Client: A histidine sits on one of this target's strands, with a phenylalanine nearby. How does a binder meet a surface like that?

Consultant: This 66-residue minibinder lays its first and third helices against it. The target is the tail terminator from Pseudomonadota. Every structure and binding effect we discuss is a model prediction, not an experimental finding.

Client: These are the sequences.

Target: MASYAVIDAFTAMIGAAWPHTPIMGLNESGKAPSENSAFLTVTFPVAKEEQASVGAPGANIYREEGAAHVCLAIPIGLGINPPDSPWAQRIDALRAALRGKTFADGAGVTWEASPPFVNEQSDRGAYFEMSFAVPYRYDVAG

Starting binder: SHRILRLGTEVIIAYARGDAEEVERAYREYMREYREFLRRGGRPSRLDRRNYRLVRHHYEDHLRRR

The two are predicted to dock like this:
Amino acid sequence: MASYAVIDAFTAMIGAAWPHTPIMGLNESGKAPSENSAFLTVTFPVAKEEQASVGAPGANIYREEGAAHVCLAIPIGLGINPPDSPWAQRIDALRAALRGKTFADGAGVTWEASPPFVNEQSDRGAYFEMSFAVPYRYDVAG
Amino acid sequence: SHRILRLGTEVIIAYARGDAEEVERAYREYMREYREFLRRGGRPSRLDRRNYRLVRHHYEDHLRRR
């Protein structure tokens, strides 16, 4: 699981950049907040941490690397890109807001995310999903 | 599964770093482990399936860039 500093940073960045739907709690299930409404989920599948330097005790750098998974669920039957809800454009804007950023006073960085893709099959077939990942690195003195 | 999620994430990180050799190595390991998980009767979670699609997407984009 990602460190809380990373989770907090992504929570702040996504909260600032995404006004279009409810954002489900990070690493929570993707259960819709109400019937037939779009929502965003963010998960951190797994991160690894390694010692990135050698030095005196307490002066070593530990590097966490991972990726945030961002998934937008869109109800079936409303269309995935209606004129009033241009979801593809909105997701592209969120990707741009999350890539190439620094956080935690420069201890963390994010990289370029891949283009989003659409998966029209959710677990129960009630939603289309648009997903992308945001790779990150976070260095902390240990 | 925790292990296959970690391996898939390593592909995405290698892609982001532009390390083409590591993308190839990490992708081969990920696919081998995922197939073995399925062969042993493993049932991928919703997150496992999302991760698989993201990994495949990154790898396909990597191939286009070579």

Each step changes the parent, the best design so far, initially this one. What happens with R6K, R17Q, R46E and R50Y together?

Consultant: The binder's R6 rests on target V46 and its R46 on target D123. R17 forms a salt bridge with target E65, and R50 forms one with E129 while touching C71. The variant ranks far worse and has no reliable pose. Losing positive charge near acidic residues may contribute, but no single change can be blamed.

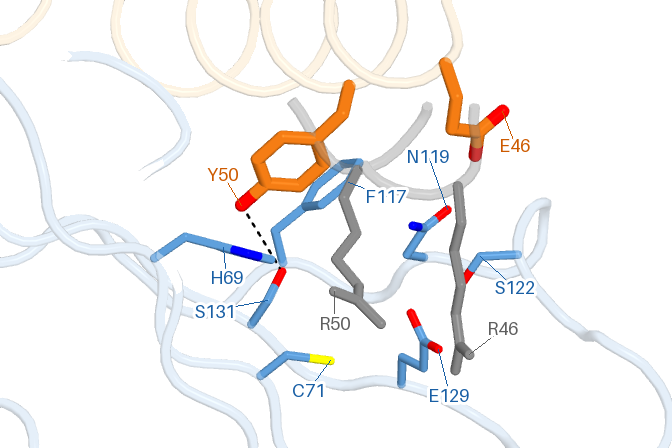
Binder changes R50Y and R46E, with old side chains gray, new ones orange, and target residues including H69, C71 and E129 blue. Throughout, dashed lines are the polar contacts of just the one model drawn; the description keeps to bonds found in a majority of the models.

Client: What about I12V, in the first helix?

Consultant: I12 lies against target A133. Shortening it is computed to be unfavorable. Valine only grazes A67, A133 and P135, and binder T9 loses target A67. The missing carbon probably leaves the packing loose.

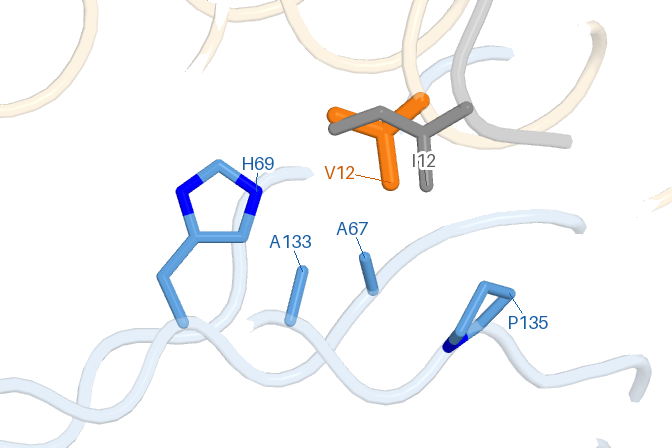
I12V beside target A67, A133 and P135.

Client: And L54F, in the third helix?

Consultant: L54 nestles among target H69, F117, S131 and F132. The predicted effect is strongly negative, and the binder cannot be placed with confidence. A rigid ring may be too bulky for that enclosed spot.

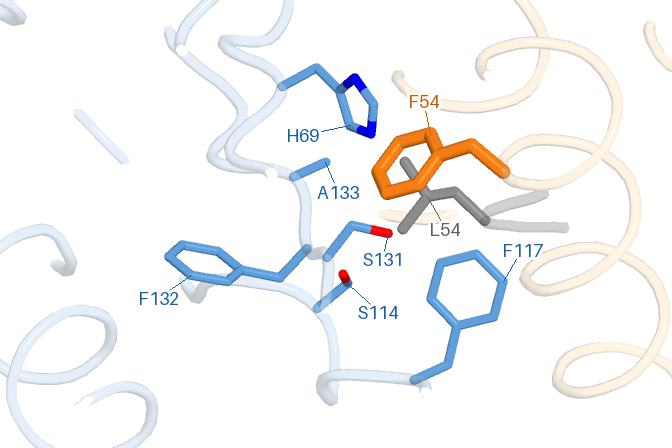
L54F among target H69, F117, S131 and F132.

Client: How does L5I fare?

Consultant: L5 leans on target P45, and its isomer ranks worse. The pose becomes uncertain, so I can only suggest that branching close to the backbone fits less well here.

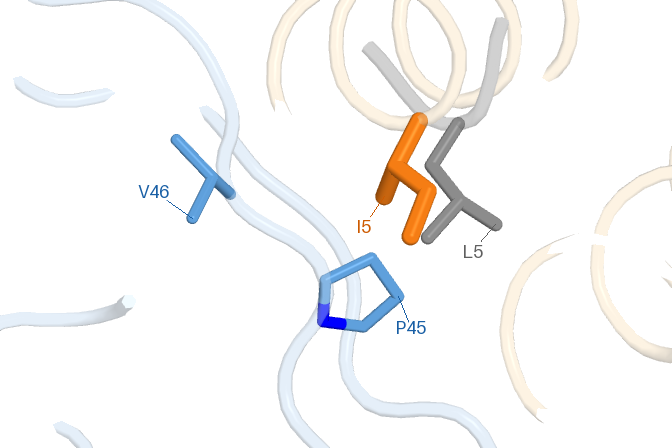
L5I near target P45 and V46.

Client: What does R6L do?

Consultant: It replaces the arginine resting on target V46, and is predicted to be harmful. No dependable pose emerges. Leucine might seem a natural partner for valine, but this position may prefer a flexible side chain with a polar tip.

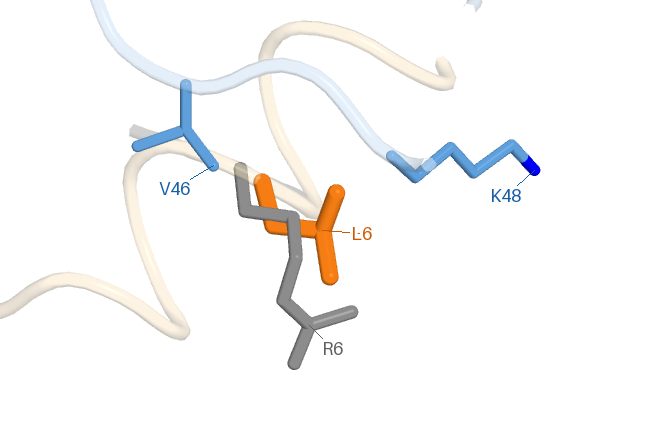
R6L near target V46 and K48.

Client: Suppose we combine I12M, R49A, N51E and R65M.

Consultant: I12 touches target A133, R49 pairs with D123, and N51 hydrogen-bonds to H69. The binder's R65 has no lasting contact. The combination ranks worse. M12 meets H69 instead of A133, A49 loses the salt bridge, and E51 touches H69 without the hydrogen bond. M65 stays unengaged, and T9 loses target A67. Any of those losses could matter.

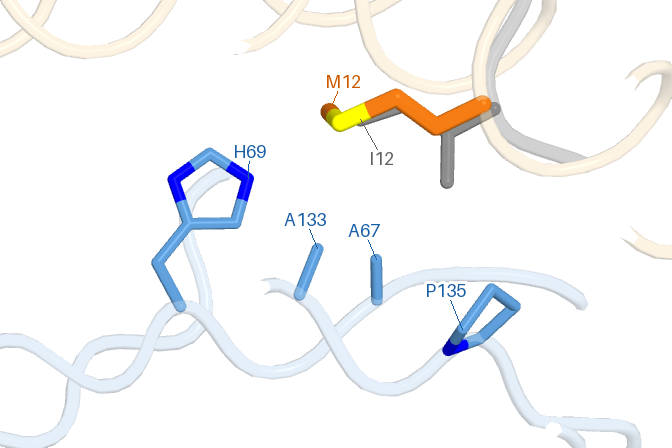
I12M with target A67, H69, A133 and P135.

Client: How about I12T, L54P, H57V and R65Y?

Consultant: I12 and L54 supply the packing at target A133 and around H69, while R65 is free. H57 touches target F117 and hydrogen-bonds to the backbone of P115. This set is computed to be highly unfavorable, with no trustworthy pose. Proline tends to disrupt helices, making it a suspect, though the step doesn't isolate it.

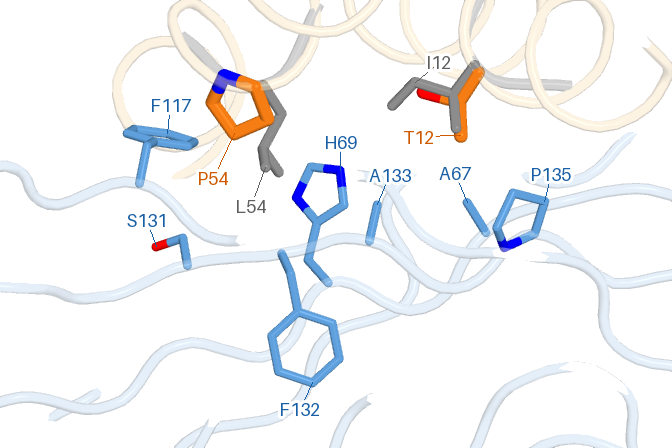
L54P and I12T, overlaid on the parent's pose, with target H69, F117 and A133.

Client: What about A16M alone?

Consultant: A16 sits against target P135. With methionine the design ranks far worse, and its placement is unresolved. The helix probably passes too close to the target to admit a long side chain.

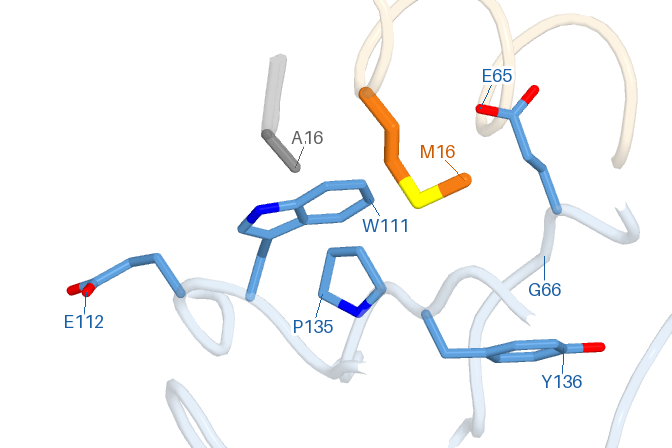
A16M near target E65, W111 and P135.

Client: And reversing a charge with R6E?

Consultant: Again the starting contact is with target V46. This change is predicted to be harmless, ranking about level, so the parent stays. Glutamate keeps that contact. Binder T9 shifts from A67 to V46, H2 leaves V46, and N51 loses its hydrogen bond to H69. A positive charge appears unnecessary at position 6.

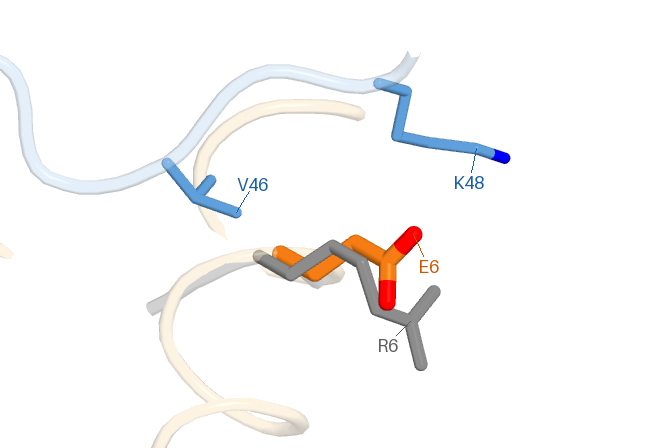
R6E beside target V46 and K48.

Client: What happens with I13E?

Consultant: I13 covers target E65 and G66. The predicted effect is large and negative, leaving no credible pose. Glutamate would put a negative charge beside E65 and remove a hydrophobic cover from the strand, both plausible costs.

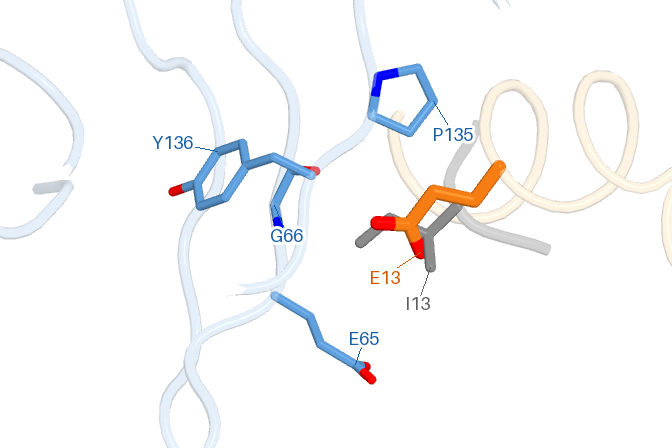
I13E near target E65, G66 and P135.

Client: Take E10Q, I12R, I13L and L54I together.

Consultant: E10 only brushes target K48, while I12 meets A133, I13 meets E65 and G66, and L54 sits by H69 and F117. The result ranks far worse, without a settled pose. Burying arginine at position 12 could be costly, but the reshaped hydrophobic side chains may also contribute.

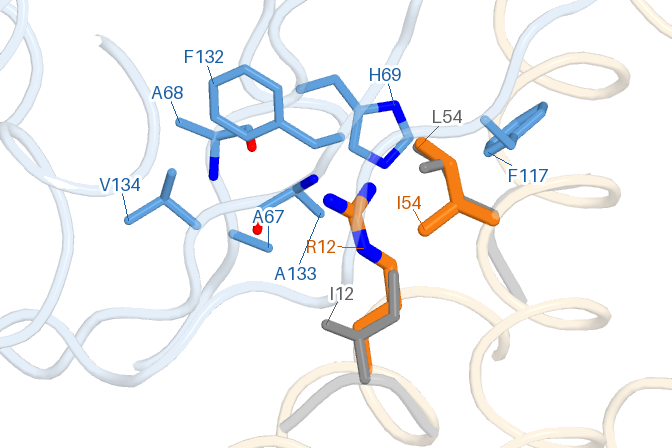
I12R and L54I, overlaid on the parent's pose, with target A67, H69, F117 and A133.

Client: What would R6Y do?

Consultant: It puts a ring where arginine meets target V46, and is computed to be unfavorable. Tyrosine touches both V46 and K48, but T9 loses A67 and N51 its hydrogen bond to H69. Those losses also accompany R6E, so they don't explain the result. Together with R6L, it suggests that hydrophobic bulk is unwelcome here.

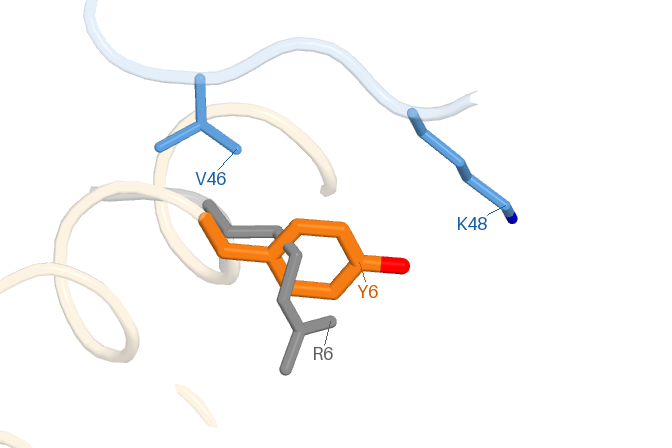
R6Y beside target V46 and K48.

Client: How do R17K, L47M, R50E and H57N fare together?

Consultant: R17 pairs with target E65, L47 touches P45, R50 meets C71 and E129, and H57 engages F117 and the P115 backbone. This variant ranks far better and becomes the parent, carrying all four changes forward.

K17 keeps the salt bridge and also lies against target W111. M47 reaches T43 as well as P45. N57 retains the histidine's contacts and adds a hydrogen bond to S114. E50 gives up the E129 salt bridge and only skims the surface. Elsewhere, L5 gains V46 and T9 loses A67. A closer fit at several places may explain the gain, but this step cannot divide the credit.

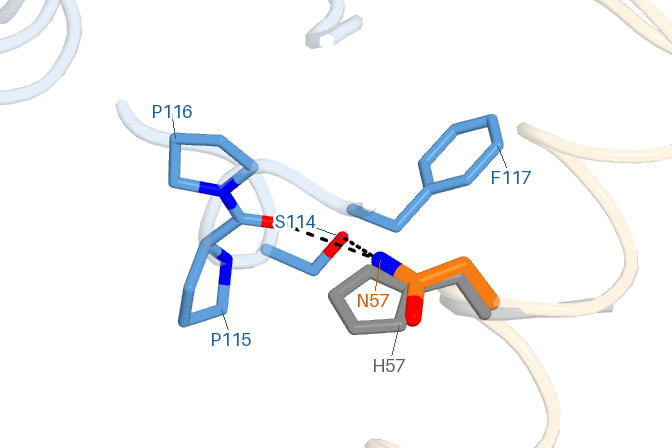
H57N beside target S114, P115, P116 and F117.

Client: What if K17R puts the arginine back?

Consultant: K17 engages target E65 and W111. Reverting it is predicted to be very harmful. Arginine keeps the salt bridge but loses W111. Binder L54 also loses F117 and A133, and Y15 loses A113, although R53 gains a salt bridge with E129. So lysine matters in this parent, probably because its chain fits against the tryptophan while its tip reaches the glutamate.

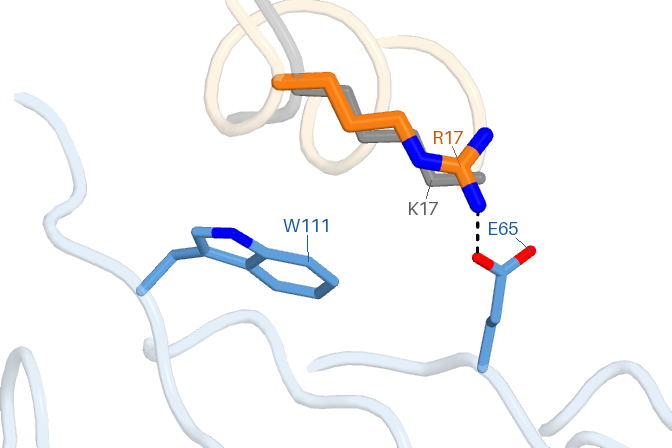
K17R with target E65 and W111.

Client: And H2E, N51Q, L54M and N57A?

Consultant: In the parent, H2 touches target V46, N51 hydrogen-bonds to H69, L54 fills the patch between H69, F117 and A133, and N57 bonds to S114 and the P115 backbone. The predicted effect is strongly negative. E2 disengages and M54 loses S131. Q51 and A57 still touch H69 and F117 respectively, but their hydrogen bonds vanish. Binder Y15 and H58 lose contacts too. The missing polar anchors are a plausible cause, though not a separable one.

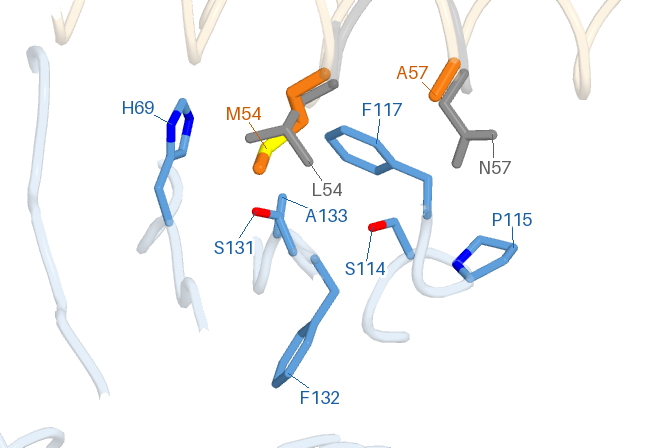
L54M and N57A with target H69, S114, P115 and F117.

Client: What about N57D by itself?

Consultant: N57 touches target F117 and hydrogen-bonds to S114 and the P115 backbone. Aspartate ranks worse. It makes only glancing contact with P116 and F117, and both bonds disappear, amid mixed gains and losses elsewhere. Although similar in shape, it lacks the amide's hydrogen-bond donor, which the backbone carbonyl probably needs.

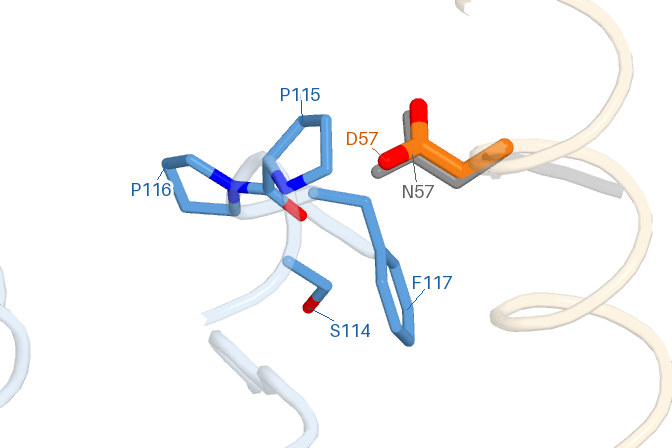
N57D beside target S114, P115, P116 and F117.

Client: How does R53K do?

Consultant: R53 lies along target F117 and N119 and forms a salt bridge with D123. The swap is computed to be unfavorable. Lysine keeps the packing and hydrogen-bonds to N119, but loses D123. Arginine's longer reach likely matters here.

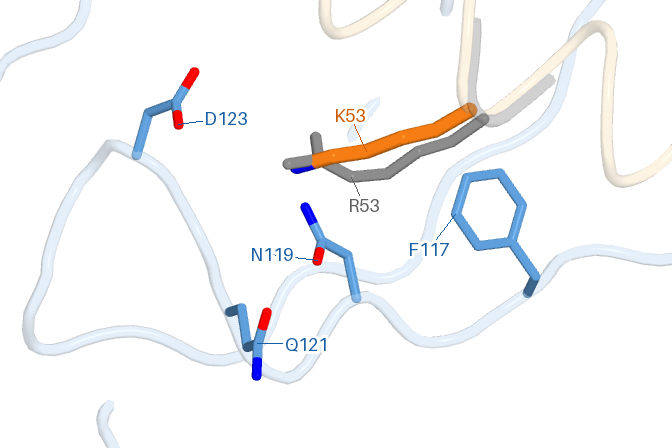
R53K with target F117, N119 and D123.

Client: And Y15F?

Consultant: Y15 touches target A113 and S114. Removing its hydroxyl is predicted to be helpful, and this becomes the parent. F15 itself makes no lasting target contact. Instead, I13 gains W111, H58 gains P115, and N57 trades its S114 bond for one to the P116 backbone, while L54 loses F117 and A133. The binder may settle differently without the hydroxyl, but the contacts give no clear explanation.

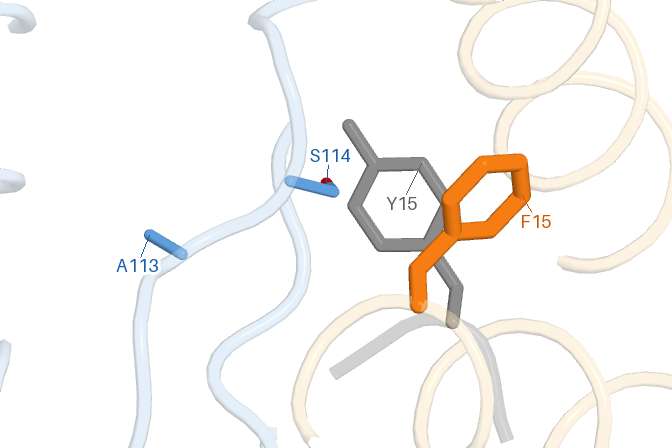
Y15F near target A113 and S114.

Client: Which design is best overall?

Consultant: That one, carrying Y15F, R17K, L47M, R50E and H57N. It ranks far better than the start, and its interface is predicted with confidence.

Final binder: SHRILRLGTEVIIAFAKGDAEEVERAYREYMREYREFLRRGGRPSRMDRENYRLVRNHYEDHLRRR

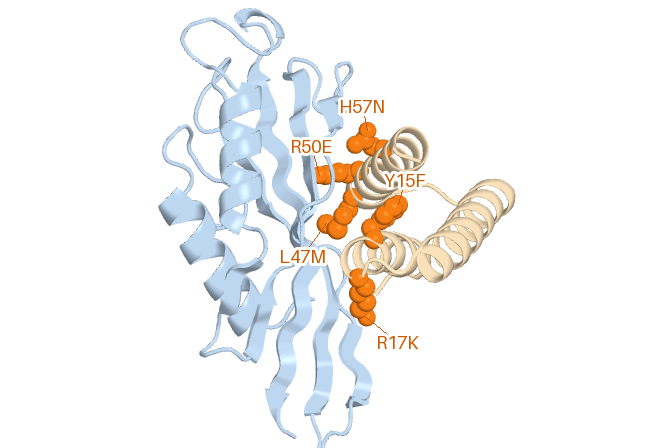
The whole final complex, with the target pale blue, the binder pale orange, and side chains that differ from the start as orange spheres.

Client: So what does this target want from a binder?

Consultant: On the first helix, the predictions favor closely fitted hydrophobic side chains: L5 on target P45, I12 on A133 and P135, I13 over E65 and G66, and a small A16 against P135 and W111. They favor lysine at 17, meeting both E65 and W111, and phenylalanine over tyrosine at 15.

On the third helix, they favor leucine at 54 beside target H69, asparagine at 57 bonding to the P115 and P116 backbone, and arginine at 53 reaching D123. The best design also has N51 bonded to H69, R46 and R49 paired with D123, and M47 and E50, though none of these is changed alone.

They argue against hydrophobic bulk at 6, valine at 12, a long side chain at 16, phenylalanine at 54, and acids at 13 or 57. Even conservative swaps, such as isoleucine at 5, arginine at 17 or lysine at 53, are predicted to weaken binding.